Mutating a minibinder against peroxynitrite isomerase

Our target is peroxynitrite isomerase from Mycobacterium leprae.

Here is the target sequence: MPSDLCPDLQALAPLLGSWVGRGMGKYPTIQPFEYLEEVVFSHLDRPFLTYTQKTRAITDGKPLHAETGYLRVPQPGHIELVLAHHSDIAEIEVGTYSVTGDLIEVELVTTTIGLVPTAKQVTALGRFFRIDGDEFAYSVQMGAVGQPLQDHLVAVLHRKQ

And here is the starting minibinder: GPKTPREKLEEFIEMFMSLVRQYFFVNEAIENLRKKKNSKTPRNLKFMKILKNTAKDLKKYVKEAEEEMKKFSPEDQKEIIEALAKL

Predicted structure:
């Protein structure tokens, strides 16, 4: 059955589905760590994709991070992402995408970050997604707690079979 | 309470094994990315730079862990080396 995916989202159809893999994180204020990850993109036949993500520690399976939100394409080549993190951060990122054959590249940076009083003082986030067939790789840059925007996470995921 | 010597060793082994796994992972990602037809787009070159910088940092962290290992007893160093050999 062809998807009822909104026409504005058709270029991003290869994102749809479940992705599993491994990532790693580093930051000046923490010990380097690695994680297992599942990312899911889906749609509800509406003009947005849903996005969910969760990670667990490789060594002991402890839950680490979760986030969820919506991805929109307000016009061709442009992306908006609205997210809530389990760590009491809400954020809006905007940016662009390009499609070259089977390669989709997405680049996003925060325009707005909302923090509850107990949240870590995150000041900026930037994301790069690279989707190439059955491979989904990403990086995240983060600015937080007196540290400038810098590399934080990298991951490589594959389409779940 | 304060960590026992056994707990300190186990945490060190876990941390060191994790750094080595991460180093292998990022270098594999670099090599796989280098082979792709579309590896030269501006955004992909930026991503490659991020991966290479991450590998550089991990190499430094692994070297630091090697120096820290020397502070353990000979028996503990043997256990650390045996754990790393399984990777």
């Amino acid at each position: 059955m062809p998807s009822d995916l909104c026409p504005d989202l058709q270029a991003l159809a290869p994102l749809l589905g479940s992705w599993v893999g491994r990532g790693m994180g580093k930051y000046p204020t923490i010990q380097p760590f690695e994680y297992l990850e599942e990312v899911v993109f889906s749609h509800l036949d509406r003009p947005f994709l849903t996005y969910t993500q969760k990670t667990r520690a490789i060594t002991d399976g402890k839950p680490l991070h979760a986030e969820t939100g919506y991805l929109r394409v307000p016009q061709p080549g442009h992306i908006e992402l609205v997210l809530a993190h389990h760590s009491d951060i809400a954020e809006i990122e905007v940016g662009t995408y390009s499609v070259t054959g089977d390669l989709i590249e997405v680049e996003l940076v925060t325009t707005t970050i909302g923090l509850v009083p107990t949240a870590k003082q995150v000041t900026a986030l930037g994301r790069f997604f690279r989707i190439d067939g059955d491979e989904f790789a990403y990086s995240v840059q983060m600015g937080a707690v007196g540290q400038p925007l810098q590399d934080h996470l990298v991951a490589v995921l594959h389409r779940k079979q | 309470g304060p960590k026992t010597p056994r707990e300190k060793l186990e945490e060190f082994i876990e941390m060191f094994m994790s750094l080595v796994r991460q180093y292998f992972f990022v270098n594999e990602a670099i090599e796989n990315l280098r082979k792709k037809k579309n590896s030269k787009t501006p955004r992909n070159l930026k991503f490659m730079k991020i991966l290479k910088n991450t590998a550089k940092d991990l190499k430094k962290y692994v070297k630091e862990a090697e120096e820290e290992m020397k502070k353990f007893s000979p028996e503990d160093q043997k256990e650390i080396i045996e754990a790393l050999a399984k990777l």

Nothing here comes from a measurement; every structure and every effect on binding is a prediction.

1. We begin with I50P, in the binder's second helix, where Ile50 rests against the target's Ser139 and Asp151. I50P is predicted to impair binding severely. The proline still reaches Ser139 but not Asp151, and the binder's Arg43 loses its salt bridge to the target's Glu107. Proline cannot donate a backbone hydrogen bond, so it likely disturbs the helix. The starting design remains our running best.

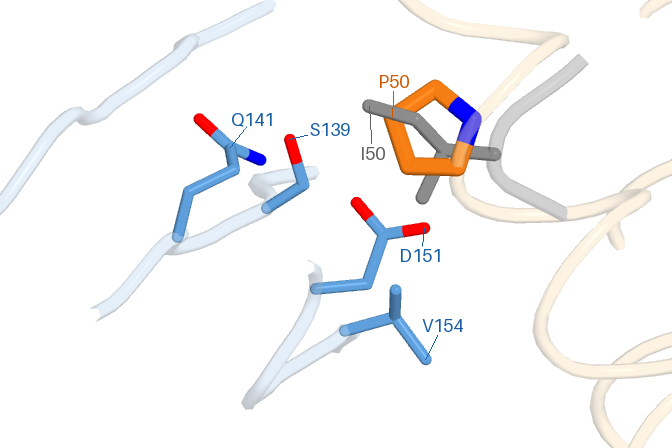
I50P, with the old side chain in gray, the new one in orange, and target residues Ser139, Gln141, Asp151 and Val154 in blue. Here and below, any dashes link polar atoms that lie close in one sampled model; the text follows the consensus of the predictions, so the two can differ.

2. Now take S18A, in the first helix. The binder's Ser18 makes a hydrogen bond to the target's Glu34. With S18A, predicted binding weakens sharply. Alanine only grazes Glu34, and the binder's Arg21 and Gln22 stop packing against that glutamate too. We can infer that this one hydroxyl helps hold a whole cluster of contacts together, and we keep the serine.

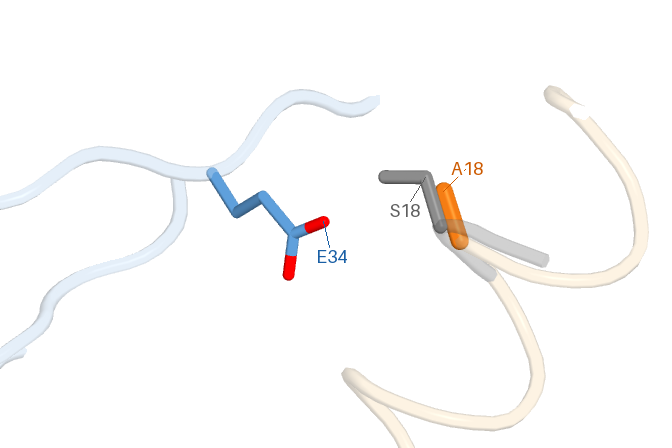
S18A beside the target's Glu34.

3. F47Y adds a hydroxyl to a ring in the second helix. Phe47 lies on the target's strands, against Phe128, Ala137, Tyr138 and Ser139. For the F47Y variant, modelled binding to the target probably deteriorates. Tyrosine keeps the other contacts but loses Tyr138. Perhaps the hydroxyl is awkward to bury in this rather nonpolar patch, where it finds no hydrogen bond. Phenylalanine stays.

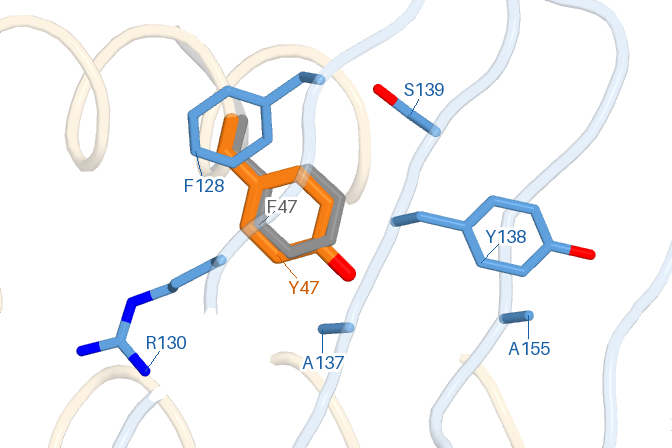
F47Y among target residues including Phe128, Ala137, Tyr138 and Ser139.

4. Back in the first helix we have Q22L. The binder's Gln22 sits against the target's Met24, Phe33 and Glu34. What the Q22L variant does to computed binding, relative to the running best, is reduce it. Leucine touches those same residues and adds the target's Pro32, but the binder's Ser18 loses its hydrogen bond to Glu34. A polar amide may simply be a better neighbor for that charged group, so the extra hydrophobic contact does not pay.

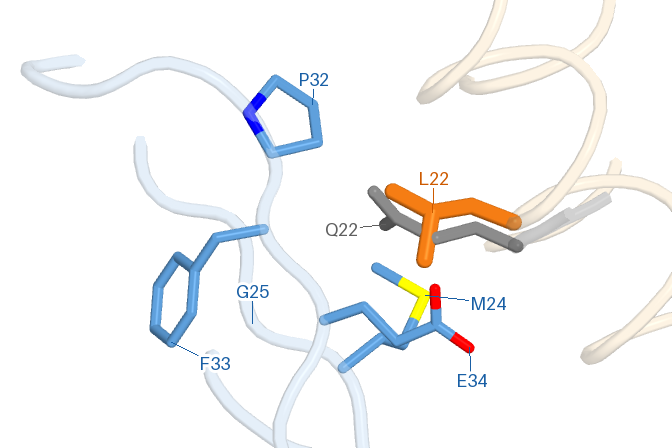
Q22L with the target's Met24, Gly25, Pro32, Phe33 and Glu34.

5. S18K replaces the serine that bonds to the target's Glu34 with a positively charged side chain. With S18K in place, predicted binding falls steeply. You might expect a salt bridge, yet the lysine hardly meets Glu34, and the binder's Arg21 and Gln22 again lose their packing there. Taken with the alanine, this suggests that the position needs a short, well-placed hydrogen bond donor. Opposite charge alone is not enough.

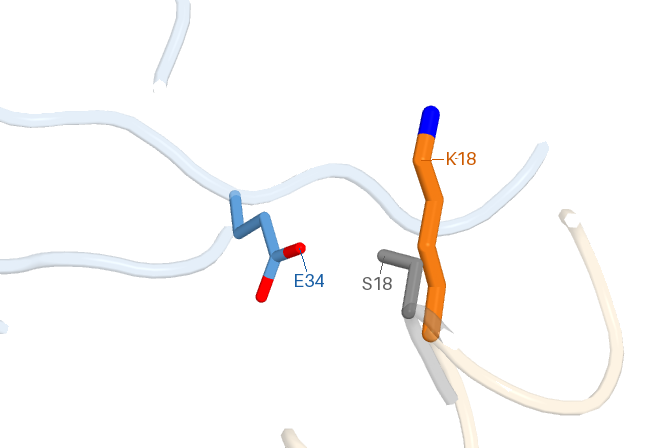
S18K beside the target's Glu34.

6. N38K takes us into the loop between the two helices, where Asn38 touches the target's Leu103. N38K is expected to make no real difference to binding. Lysine keeps that contact, leans on the target's Thr100 and bonds to its backbone, while the binder's Ile50 and Asp57 each lose some packing. The gains and losses may cancel, and we stay with the starting design.

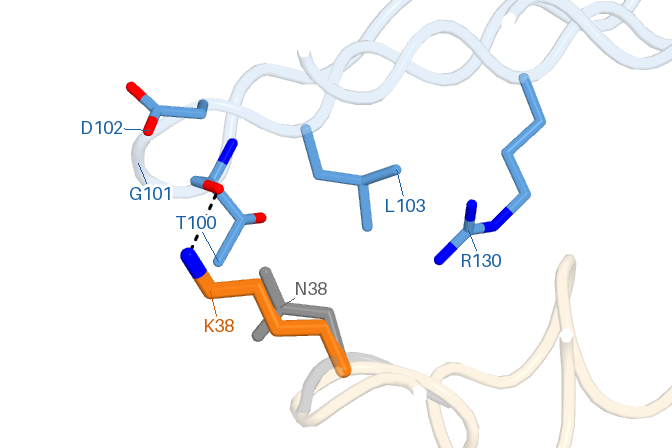
N38K near the target's Thr100, Gly101, Asp102, Leu103 and Arg130.

7. F25W enlarges an aromatic residue in the first helix. Phe25 covers the target's Arg22, Met24 and Val156. With F25W, modelled binding holds steady. Tryptophan keeps those partners and extends to the target's Val154 and Ala155, but the binder's Arg21, Ile50 and Thr54 each give up a contact. There seems to be room for the larger ring without any net benefit, and it is not carried forward.

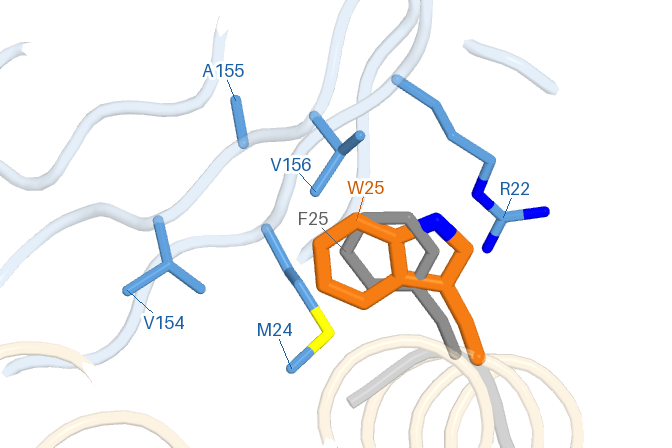
F25W with the target's Arg22, Met24, Val154, Ala155 and Val156.

8. Next is I50T. Recall that the binder's Ile50 lies against the target's Ser139 and Asp151. For the I50T variant, binding to the target is predicted to improve. Threonine lets go of Ser139, stays against Asp151 and makes a hydrogen bond to it. A hydroxyl is plausibly a better partner for a carboxylate than a hydrocarbon is, and unlike proline, threonine keeps the backbone donor that a helix uses. This becomes our running best.

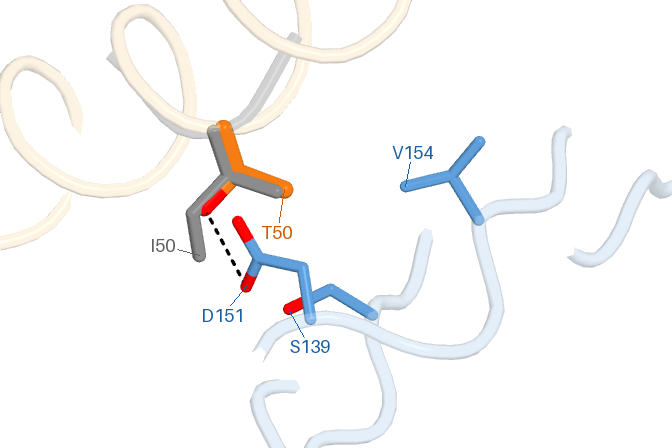
I50T with the target's Ser139, Asp151 and Val154.

9. On top of I50T we try S39G. Ser39 is in the binder's loop and has no lasting contact with the target. What this variant does to predicted binding is essentially nothing. Glycine has no lasting contact either. Nearby, the binder's Lys36 gains a salt bridge to the target's Asp132, and its Asn38 bonds to the target's Arg130, but these apparently add little overall. Serine stays.

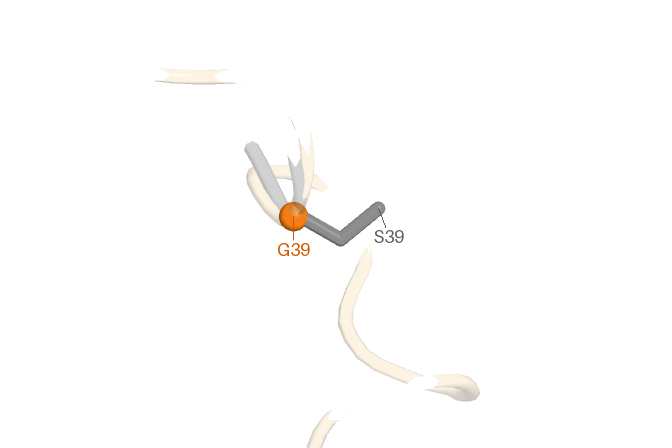
S39G in the binder, with no target residue close enough to show.

10. F47A cuts a side chain back to a methyl group, removing the ring that meets the target's Phe128, Ala137, Tyr138 and Ser139. With F47A in place, computed binding falls drastically. The binder can no longer be placed reliably on the target, so there are no new contacts to describe. The natural inference is that Phe47 is an anchor, filling a space that alanine cannot.

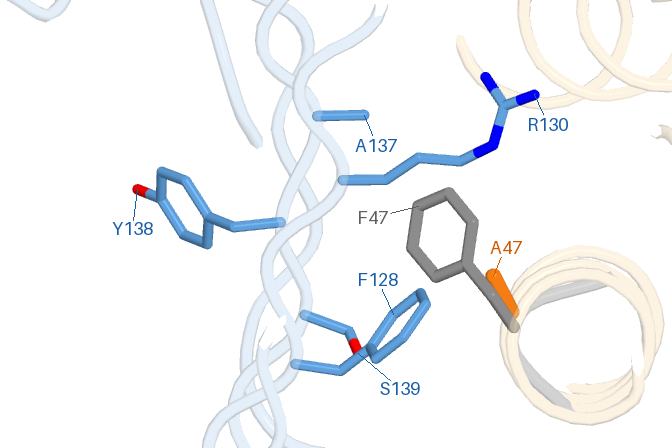
F47A with the target's Phe128, Arg130, Ala137, Tyr138 and Ser139.

11. K37Q removes a positive charge from the binder's loop, where Lys37 just brushes the target's Arg130. K37Q is predicted to leave binding about where it was. Glutamine has no steady partner, although the binder's Lys36 again picks up the target's Asp132. Position 37 seems too peripheral for the nearby like charge to matter much, and the running best is unchanged.

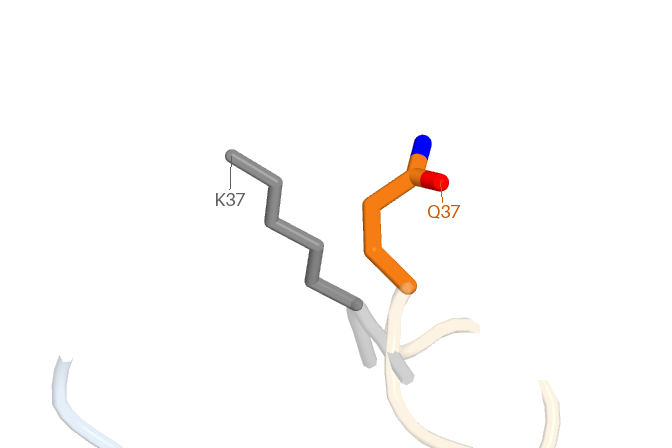
K37Q in the binder, with no target residue near enough to draw.

12. Now consider V26F, in the first helix, where the binder's Val26 touches the target's Met24. With V26F, modelled binding weakens greatly. The ring keeps Met24 and reaches the target's Val154, but the binder's Leu19 comes off the target's Pro32, and its Lys36 loses a salt bridge to the target's Glu135. Those losses lie on either side of the mutation, so the bulky ring may keep the helix from seating properly. Valine stays.

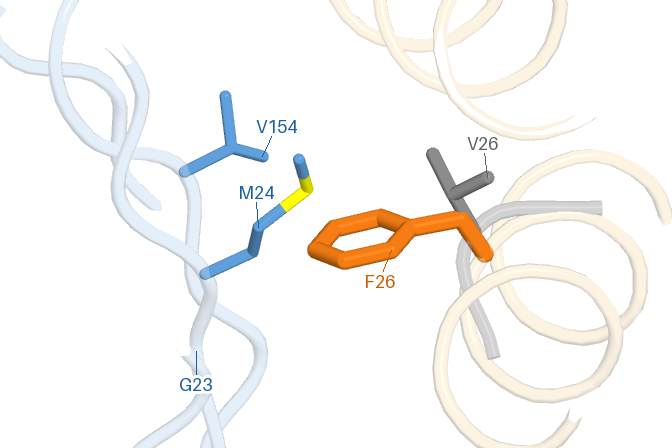
V26F with the target's Gly23, Met24 and Val154.

13. T54W puts a large ring on the second helix. In the running best, Thr54 makes only glancing contact with the target's Met24, Lys26 and Val154. For the T54W variant, predicted binding to the target improves. Tryptophan spreads across the target's Met24, Gly25 and Lys26, and across Asp151, His152, Leu153 and Val154. It likely fills space that threonine left empty, outweighing the packing that the binder's Thr50 loses against Asp151. Our running best is now I50T/T54W.

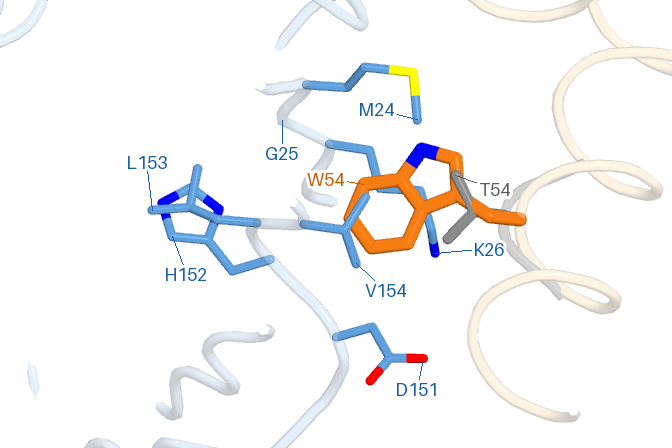
T54W with the target's Met24 through Lys26 and Asp151 through Val154.

14. F47K puts a flexible, charged chain where the binder's Phe47 meets the target's Phe128, Ala137, Tyr138 and Ser139. What the F47K variant does to computed binding, relative to the running best, is reduce it severely. The binder sits differently on the target, and the lysine forms a salt bridge with the target's Glu107. As with alanine, losing the ring appears to remove an anchor, and a charge pair does not replace it.

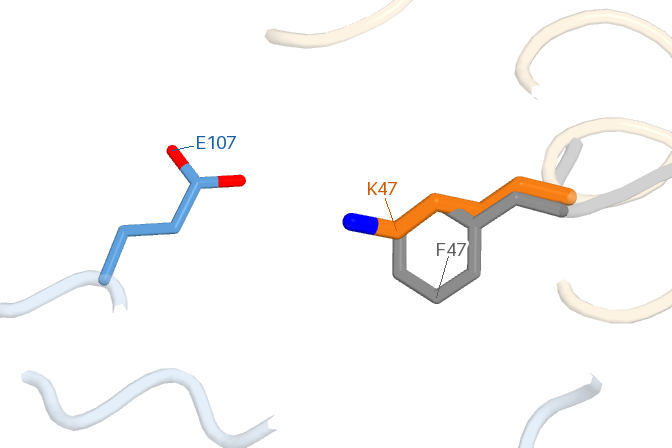
F47K and the target's Glu107, with the earlier binder superimposed on the variant.

15. N44Q lengthens a side chain near the start of the second helix. Asn44 bonds through its backbone to the target's Glu105, and also makes a hydrogen bond to the target's Arg130. With N44Q in place, predicted binding stays level. Glutamine's side chain bonds to both and touches the target's Leu103. However, the backbone bond is gone, as is one from the binder's Asn38 to the target's Thr100. It looks like an even trade, and we do not keep it.

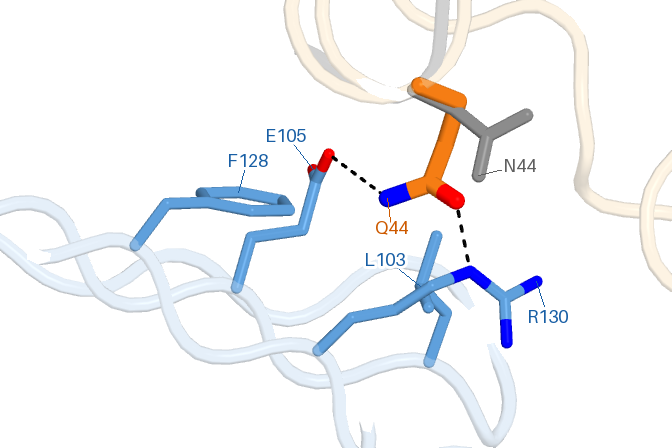
N44Q with the target's Leu103, Glu105, Phe128 and Arg130.

16. N44S shortens that same asparagine, the one bonded to the target's Glu105 and Arg130. N44S is predicted to improve binding slightly. Serine keeps both bonds and adds one from its side chain to Glu105. In the binder's loop, Asn38 gains a backbone bond to Arg130, and Thr41 settles against the target's Thr100. Unlike glutamine, the small serine seems to add a bond without displacing others, and we carry it forward.

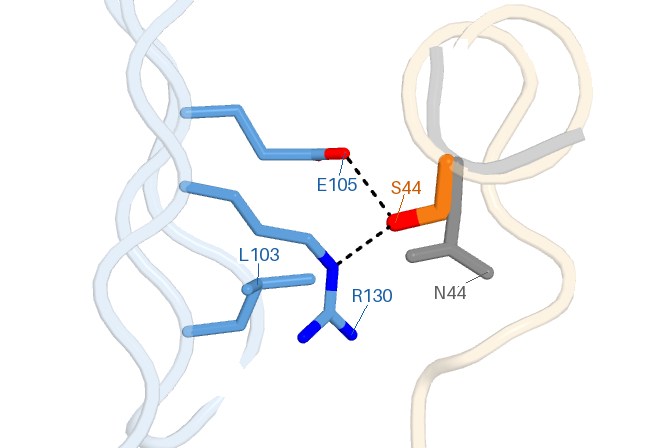
N44S with the target's Leu103, Glu105 and Arg130.

That makes N44S/I50T/T54W the best design overall. Its interface is modelled with confidence, and it is predicted to bind far better than the starting design.

Here is its sequence: GPKTPREKLEEFIEMFMSLVRQYFFVNEAIENLRKKKNSKTPRSLKFMKTLKNWAKDLKKYVKEAEEEMKKFSPEDQKEIIEALAKL

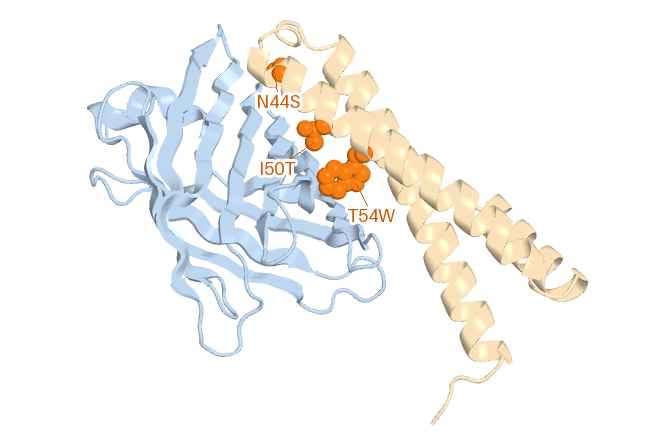
The whole final complex, with the target in pale blue, the binder in pale orange and the N44S/I50T/T54W side chains as orange spheres.

So what does this target want from a binder? The predictions favor two aromatic residues on the second helix: Phe47 against the target's Phe128 and Ala137 through Ser139, and Trp54 spanning the target strands that carry Met24 and Val154. They also favor short hydroxyl side chains facing the target's acids, with the binder's Ser18 at Glu34, Thr50 at Asp151 and, by a smaller margin, Ser44 at Glu105. Around the target's Met24, they favor a binder with polar Gln22, compact Val26 and an aromatic ring at 25, where phenylalanine and tryptophan do about equally well.

The predictions argue against removing the ring at binder position 47, and probably against adding a hydroxyl to it. They also disfavor proline at 50, alanine or lysine at 18, leucine at 22 and a bulky ring at 26, while the loop mutations at 37 through 39 change little. On this surface, added bulk is favored where there seems to be empty space to fill and the surrounding hydrogen bonds and salt bridges survive.